Side-chain replacements in a nanobody against a bacterial pterin dehydratase

An arginine on a helix of the target, met by a pair of nanobody aspartates, was the most distinctive residue of this site. The target was a putative bacterial pterin-4-alpha-carbinolamine dehydratase, and the binder was a 114-residue nanobody (VHH). Nobody measured binding here; both the structures and the effects came from a predictive model.

Target sequence: MTDLARQHCTSLPAGTPPLAIAQWQALQAQLDAAWQVVDGHHLRRAYRLPDFASGLALVNRIGALAEAEDHHPDLLLAWGRVEVTLWTHSVGGLSMNDFILAAHIDRLAP

Starting nanobody: QVQLVESGGGLVQVGGSLRLSCVVSGSFSKFSILGWYRQAPGKRREMVADIVLEIFADYAGSVKGRFTISRDNAKKTSYLQMNNVKPEDTGVYYCRLFGRDDYWGQGTQVTVSS

The two are predicted to dock like this:
């Protein structure tokens, strides 16, 4: 179990800056290798699935975790594909919360 | 402190039915994922079914159409109705509560006899 998966998302102080490159590189190393950092701005992971129903099930599981942590991704559901995008609007980029939720999502498949 | 207690396991004949229960003590959210997993001797633990918000159930292909997961949030209880059981359904069945934290029960043995 990664250290991130034992942490919980929190309210961030006003003016919190985005994570620096060294910070999110270290955090990304704790996640499933399929997670990518895009433009230093957001995390993204794509899932390939056999049908639409499988994707809907995954979206509902991710939604449950997001509600539990009160931190929410963008979710794209298409036939055979789910894409998860995580960033923190109030920060304008990546925060600890994005990596924490990504780590919880990784635990869906223990 | 959260604890999960499974019950209802035992011996069942091929083609028979069995109902497993998992009672959660402590913190419980309707947004938590309630799941059932199983482990046969010498095999990895595998997902059998899980459910979100009492209505979004999903199943492993091997049990779809035979098993039904449900939950009663007021009673903090998950159920697994096992119908038309097969020898490959034999194993230890574990309840999982996954939300803010990830909790597992101690397991209950199900043995399918011919």
């Amino acid at each position: 179990m990664t250290d991130l998966a034992r942490q919980h998302c929190t309210s961030l102080p006003a003016g919190t800056p985005p994570l620096a490159i060294a910070q999110w590189q270290a955090l990304q190393a704790q996640l499933d290798a399929a997670w990518q950092v895009v433009d230093g701005h957001h995390l993204r992971r794509a899932y390939r699935l056999p049908d639409f129903a499988s994707g809907l099930a995954l979206v509902n599981r991710i939604g449950a975790l997001a509600e539990a942590e009160d931190h929410h991704p963008d979710l794209l559901l298409a036939w055979g594909r789910v894409e998860v995008t995580l960033w923190t609007h109030s920060v304008g980029g990546l925060s600890m919360n994005d990596f924490i939720l990504a780590a919880h999502i990784d635990r869906l498949a223990p | 402190q959260v604890q999960l207690v499974e019950s209802g396991g035992g011996l069942v004949q091929v083609g028979g039915s069995l109902r497993l229960s998992c009672v959660v003590s402590g913190s419980f959210s309707k947004f938590s994922i309630l799941g059932w997993y199983r482990q046969a001797p010498g095999k990895r633990r595998e997902m059998v079914a899980d459910i979100v918000l009492e209505i979004f159930a999903d199943y492993a292909g091997s049990v779809k159409g035979r098993f039904t997961i449900s939950r009663d949030n007021a009673k903090k209880t998950s159920y697994l109705q096992m119908n038309n059981v097969k020898p490959e359904d034999t194993g230890v069945y574990y309840c999982r509560l996954f939300g803010r934290d990830d909790y597992w029960g101690q397991g209950t043995q199900v043995t399918v006899s011919s």

Numbering is sequential along each chain, not an antibody scheme. The arginine was target Arg61, and the aspartates were Asp50 and Asp58 of CDR2. CDR1 lay along the target stretch from Arg61 to Glu67, CDR3 reached target His8, Glu69 and Arg107 among others, and framework aromatics rested against target Pro110. Each mutant was built on, and compared with, the best design up to that point, which I call the template.

Introduced into the starting template, p.Ser32Ala produced a predicted gain in binding. Neither serine nor alanine held a steady contact with the target from this CDR1 position, so the contacts did not explain it. An effect on the loop's shape was one possibility. Ala32 was carried forward.

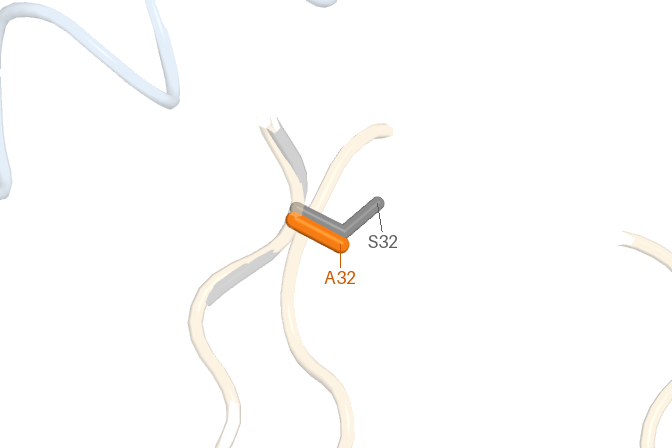
The p.Ser32Ala replacement, with the old side chain in gray and the new in orange; target residues, blue in these close-ups, were too distant to be drawn. Throughout, dashed lines are the polar contacts of just the one model drawn; the text counts only contacts that most of the models share.

Relative to the template, p.Phe31Ile + p.Leu53Met made the modelled interaction stronger. In CDR1, Phe31 had leaned on target Glu67, while Ile31 also covered Ala64 and Ala68. In CDR2, Leu53 had made no lasting contact, but Met53 reached target Ala64 and Glu67, and the neighboring Val52 picked up Asn60. Alanines leave a shallow nonpolar patch on a helix, which aliphatic side chains could plausibly cover well. The credit belonged to the pair, and both were kept.

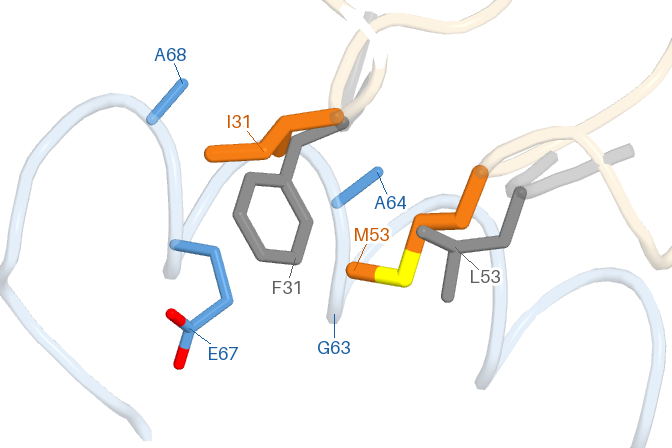
The p.Phe31Ile + p.Leu53Met replacements beside target Gly63, Ala64, Glu67 and Ala68.

For p.Asp58Asn, predicted affinity was far lower than the template's. Asparagine still lay against target Ala57, but the aspartate's salt bridge to Arg61 was gone, and binder Ile31 and Met53 came off target Ala64. Since the two side chains are nearly the same shape, the missing charge was the likely cause.

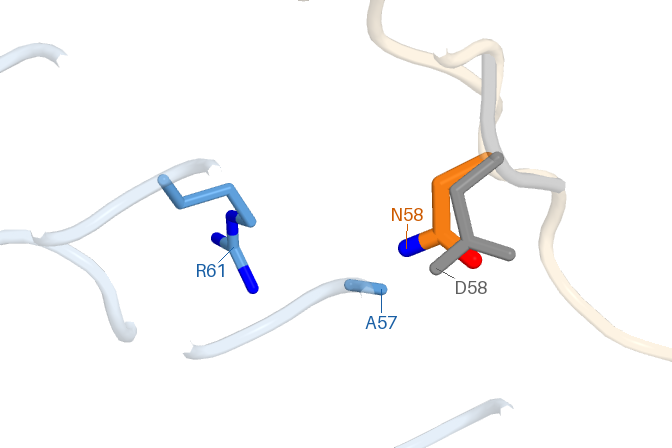
The p.Asp58Asn replacement with target Ala57 and Arg61.

Putting p.Asp50Asn + p.Phe56Lys into CDR2 produced a large loss in computed binding. Asp50 had formed a salt bridge with target Arg61, and Phe56 had rested on target Asn60. The mutant could not be placed reliably, so it had no new contacts to read. Removing a negative charge and adding a positive one near an arginine looked unfavorable, but the two effects could not be separated.

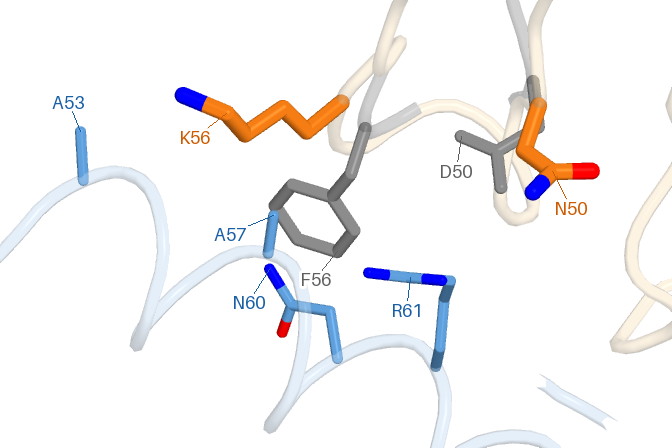
The p.Asp50Asn + p.Phe56Lys replacements near target Ala53, Ala57, Asn60 and Arg61.

On its own, p.Phe56Ile made the predicted interaction much weaker. Isoleucine touched target Asn60 as phenylalanine had, yet binder Met53 lost its hold on target Ala64 and Glu67. The flat ring may have covered the asparagine and supported CDR2 in a way a branched chain could not.

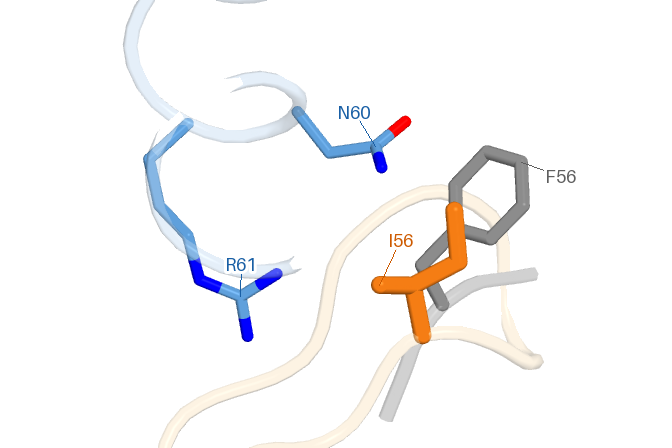
The p.Phe56Ile replacement next to target Asn60 and Arg61.

With p.Phe98Leu in CDR3, expected affinity was lower than the template's. Phe98 had nestled against target Leu65, Arg107 and Leu108, and leucine kept Leu65 and Arg107 but fell short of Leu108. Binder Trp104 also left target Pro110, and new contacts from binder Arg100 and Asp102 did not compensate. The smaller side chain probably underfilled this largely hydrophobic spot.

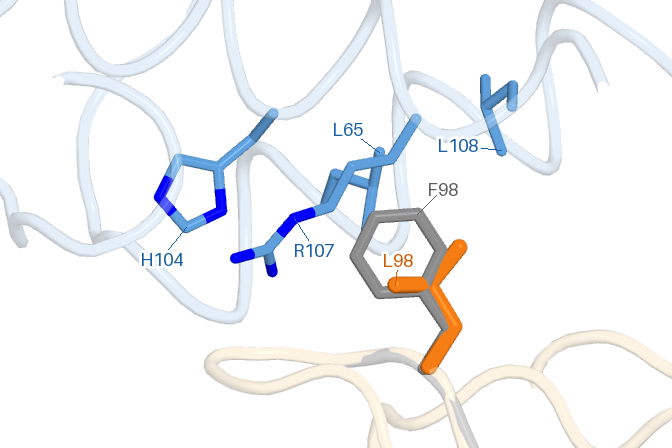
The p.Phe98Leu replacement among target Leu65, His104, Arg107 and Leu108.

Introduced together, p.Asp58Asn + p.Phe98Leu produced a large predicted loss in binding. Asn58 again kept target Ala57 without the salt bridge to Arg61, while Leu98 retained only Leu65 of the phenylalanine's partners. Each replacement had been unfavorable alone, and there was no sign that either rescued the other.

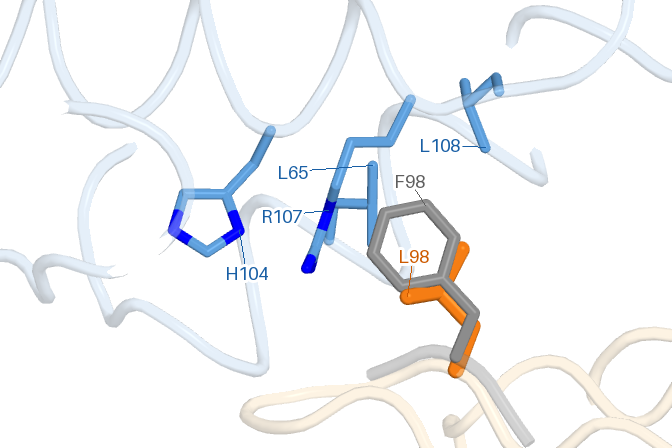
The p.Phe98Leu replacement of this double mutant, with target Leu65, His104, Arg107 and Leu108.

Relative to the template, p.Ile33Ser made the computed interaction much weaker. From CDR1, Ile33 had sat against target Arg61, Ala64 and Leu65, and with serine the model found no dependable arrangement of the complex. A small polar group presumably could not stand in for a hydrophobic side chain on that face of the helix.

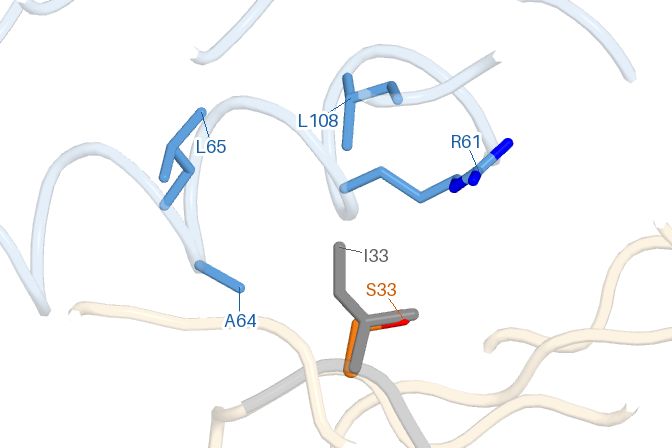
The p.Ile33Ser replacement facing target Arg61, Ala64, Leu65 and Leu108.

Mutant p.Met53Val had far lower predicted affinity. Methionine had stretched to target Ala64 and Glu67, whereas valine made no steady contact, and binder Val52 lost target Asn60. The original leucine had also failed to engage, which suggested that this position needed the reach of a long, unbranched chain.

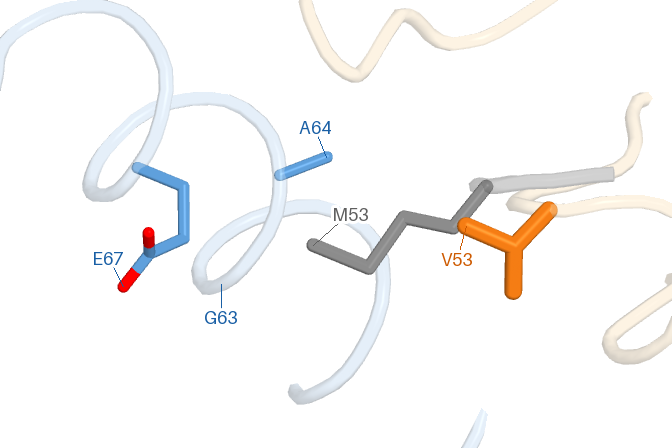
The p.Met53Val replacement near target Gly63, Ala64 and Glu67.

In CDR3, p.Arg100Lys + p.Asp101Ser produced a large loss in modelled binding. Lys100 stayed against target His8 but, despite its charge, did not reproduce the arginine's salt bridge with Glu69. Ser101 gave up the aspartate's hydrogen bond to His8. Both shorter side chains may have lacked the reach or geometry for these bonds, and the blame could not be divided.

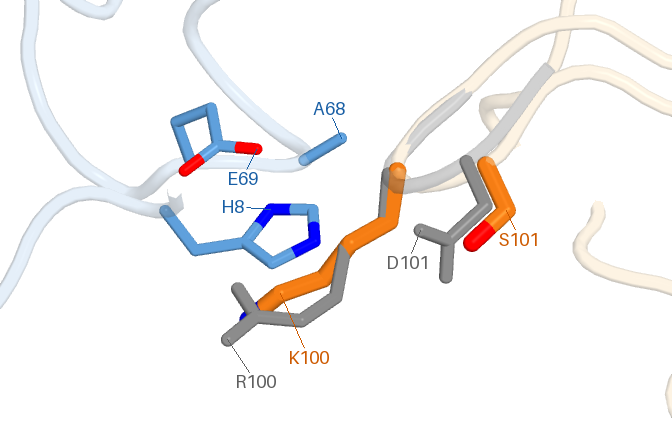
The p.Arg100Lys + p.Asp101Ser replacements with target His8, Ala68 and Glu69.

Replacing that arginine alone, p.Arg100Trp made the predicted interaction weaker. Tryptophan kept the contact with target His8, added a hydrogen bond to it, and lay against Ala68 and Glu69, but it could not form the salt bridge. Binder Met53 also lost target Glu67. Broader contact apparently did not repay the lost charge pair.

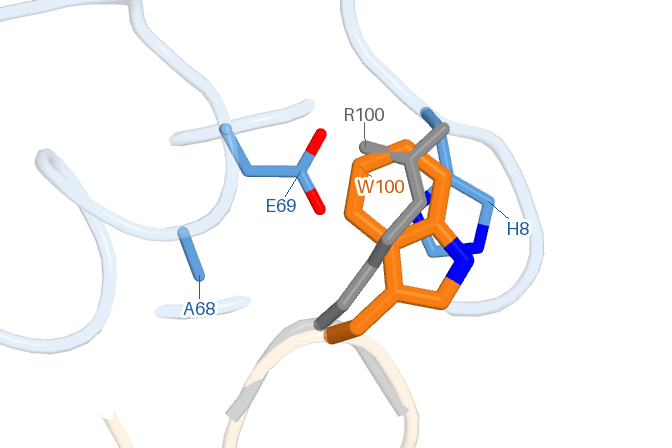
The p.Arg100Trp replacement against target His8, Ala68 and Glu69.

For p.Leu34Glu, at the end of CDR1, computed affinity was higher than the template's. Neither side chain held a contact with the target. Elsewhere, framework Arg44 gained a hydrogen bond to the backbone of target Pro110, while binder Ile31 lost target Ala64 and Met53 lost Glu67. Any benefit was presumably indirect. This position usually points into a nanobody's core, so I would check folding in a real protein. Glu34 joined the template.

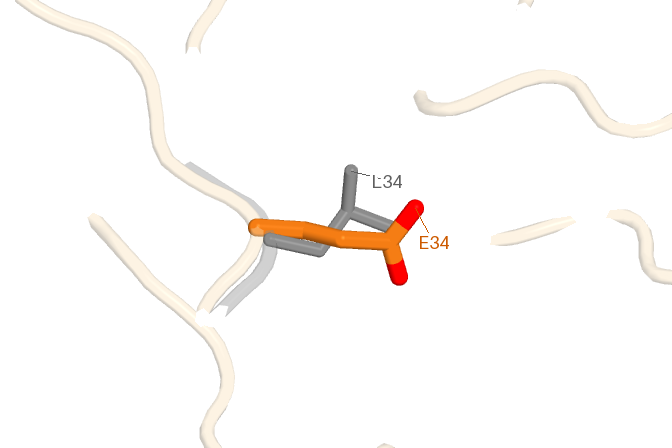
The p.Leu34Glu replacement, with no target residue near enough to be drawn.

Introduced into this new template, p.Ile33Ala + p.Asp58Asn produced a large predicted loss in binding. Alanine gave up the isoleucine's contacts with target Arg61 and Leu65, and Asn58 only grazed Ala57 and Arg61, with no salt bridge. CDR1 seemed to shift, as Lys30 and Ala32 met the helix while Ile31 left it. The result fitted the serine mutant at 33, though Asn58 had been very costly by itself.

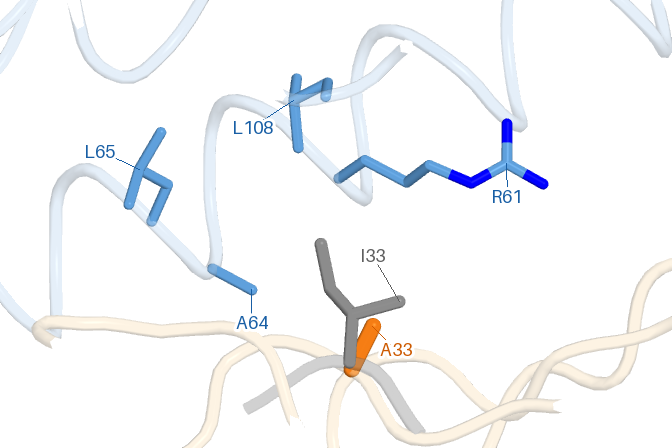
The p.Ile33Ala replacement of this double mutant, with target Arg61, Ala64, Leu65 and Leu108.

Relative to the template, p.Arg96Ile in CDR3 made the modelled interaction much weaker. Arg96 had hydrogen-bonded to the backbone of target Arg107, despite the like charges being close. Isoleucine made no steady contact, binder Tyr37 and Arg44 lost target Pro110, and binder Phe98 lost target Leu65. The hydrogen bond seemed to be worth more than any relief from repulsion.

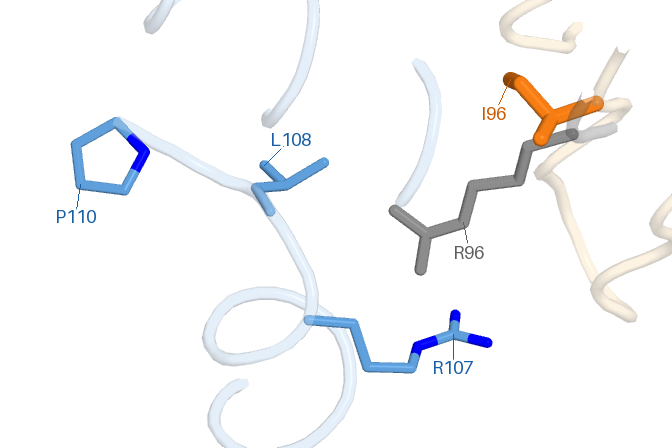
The p.Arg96Ile replacement near target Arg107, Leu108 and Pro110.

With the charge reversal p.Arg96Glu, predicted affinity was far lower. Glutamate might in principle have paired with target Arg107, but it found no lasting partner, and its carboxylate could not donate a hydrogen bond to a backbone carbonyl. Binder Gly99 bonded to Arg107 through its own backbone, yet CDR1 lost contacts with target Leu65, Glu67 and Ala68. This again pointed to the arginine's role as a donor.

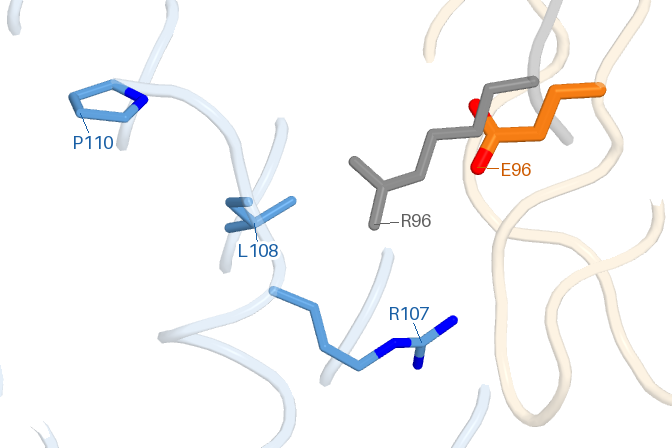
The p.Arg96Glu replacement near target Arg107, Leu108 and Pro110.

Combining p.Val52His + p.Gly99Met produced a large loss in expected binding. Val52 in CDR2 had fitted against target Asn60 and Arg61, and Gly99 in CDR3 had just brushed Leu65, Ala68 and His104. The mutant's placement was too uncertain to assign contacts. Either larger side chain could have crowded the interface, and neither was tested alone.

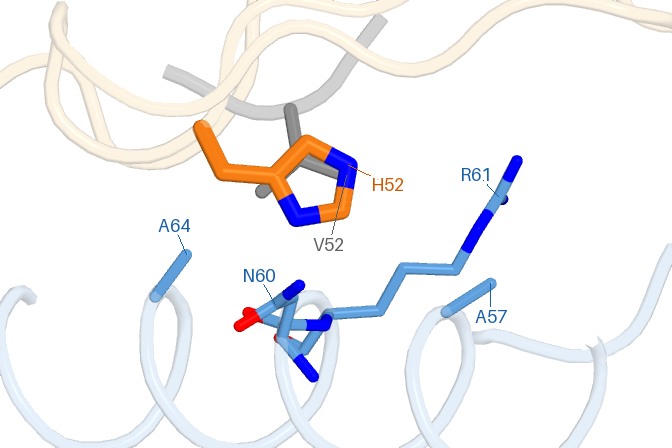
The p.Val52His replacement of this double mutant, with target Ala57, Asn60, Arg61 and Ala64.

Relative to the template, p.Phe98Trp made the predicted interaction much weaker. Tryptophan touched target Leu65, His104, Arg107 and Leu108 just as phenylalanine did, and the only loss was binder Arg44's bond to target Pro110. The contacts hardly explained so large a drop. Taken with the leucine result, it suggested a space sized for phenylalanine.

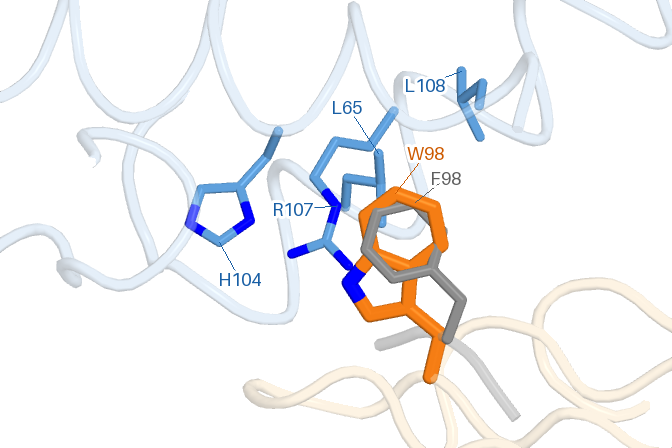
The p.Phe98Trp replacement among target Leu65, His104, Arg107 and Leu108.

Mutant p.Arg96Phe had far lower computed affinity. The ring formed no steady contact in place of the hydrogen bond to the backbone of target Arg107. As with isoleucine, binder Tyr37 and Arg44 lost target Pro110, and Phe98 lost Leu65. Bulk apparently was no substitute for a long hydrogen-bond donor.

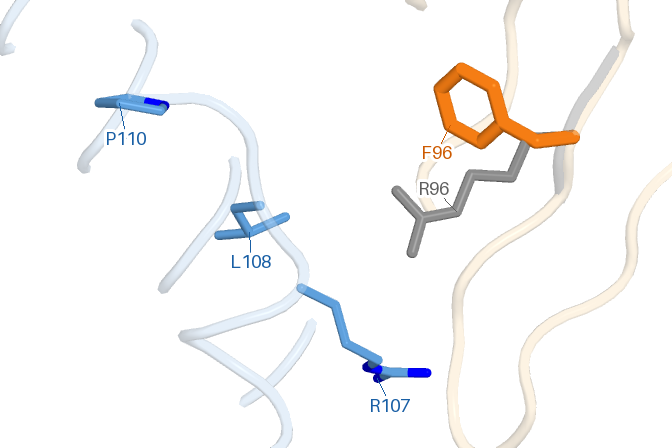
The p.Arg96Phe replacement near target Arg107, Leu108 and Pro110.

Introduced into CDR3, p.Asp102Gln produced a large predicted loss in binding. Asp102 had formed a salt bridge with target Arg107, which glutamine only skimmed, and binder Arg44 and Trp104 came away from target Pro110. The negative charge probably secured this end of the interface, and may also have offset the closeness of binder Arg96 to target Arg107.

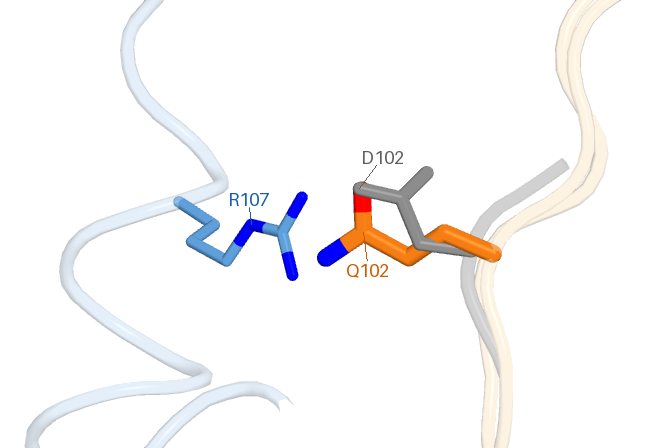
The p.Asp102Gln replacement beside target Arg107.

The best design overall was p.Phe31Ile + p.Ser32Ala + p.Leu34Glu + p.Leu53Met. It was predicted to bind far better than the starting nanobody, and its interface was modelled with confidence.

Final nanobody: QVQLVESGGGLVQVGGSLRLSCVVSGSFSKIAIEGWYRQAPGKRREMVADIVMEIFADYAGSVKGRFTISRDNAKKTSYLQMNNVKPEDTGVYYCRLFGRDDYWGQGTQVTVSS

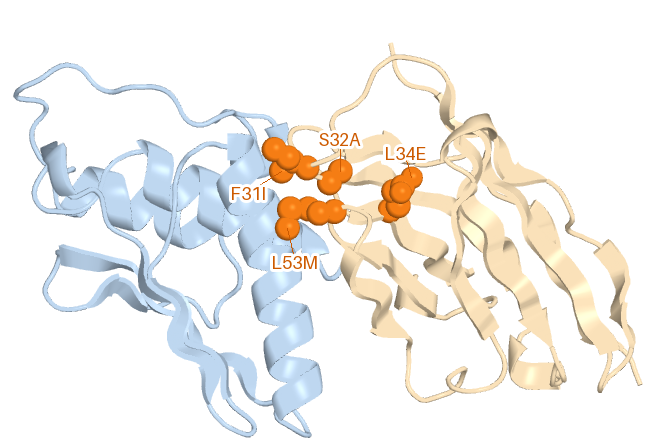
The whole final complex, with the target in pale blue, the binder in pale orange and the side chains that differ from the start as orange spheres.

Overall, the predictions favored a hydrophobic center ringed by specific polar partners. In the center, they favored isoleucine at binder position 33 against target Arg61 and Leu65, and phenylalanine at 98, neither leucine nor tryptophan, against target Leu65, His104, Arg107 and Leu108. Along the helix they favored Ile31 together with a long Met53 over the target's Ala64 to Ala68 patch, and an aromatic Phe56 on target Asn60. Binder Ala32 and Glu34 were preferred without steady contacts of their own.

Around that center, the predictions favored aspartate at binder 58 for target Arg61 and at 102 for target Arg107, and arginine at 96 for the Arg107 backbone and at 100 for target Glu69. Binder Asp50 on target Arg61, Asp101 on target His8, and the small Val52 and Gly99 also looked worth keeping, though they were changed only in double mutants. The things to avoid, by these predictions, were neutralizing the salt bridges, shortening the side chains at 33 and 53, and removing Arg96 merely because it sat near another positive charge.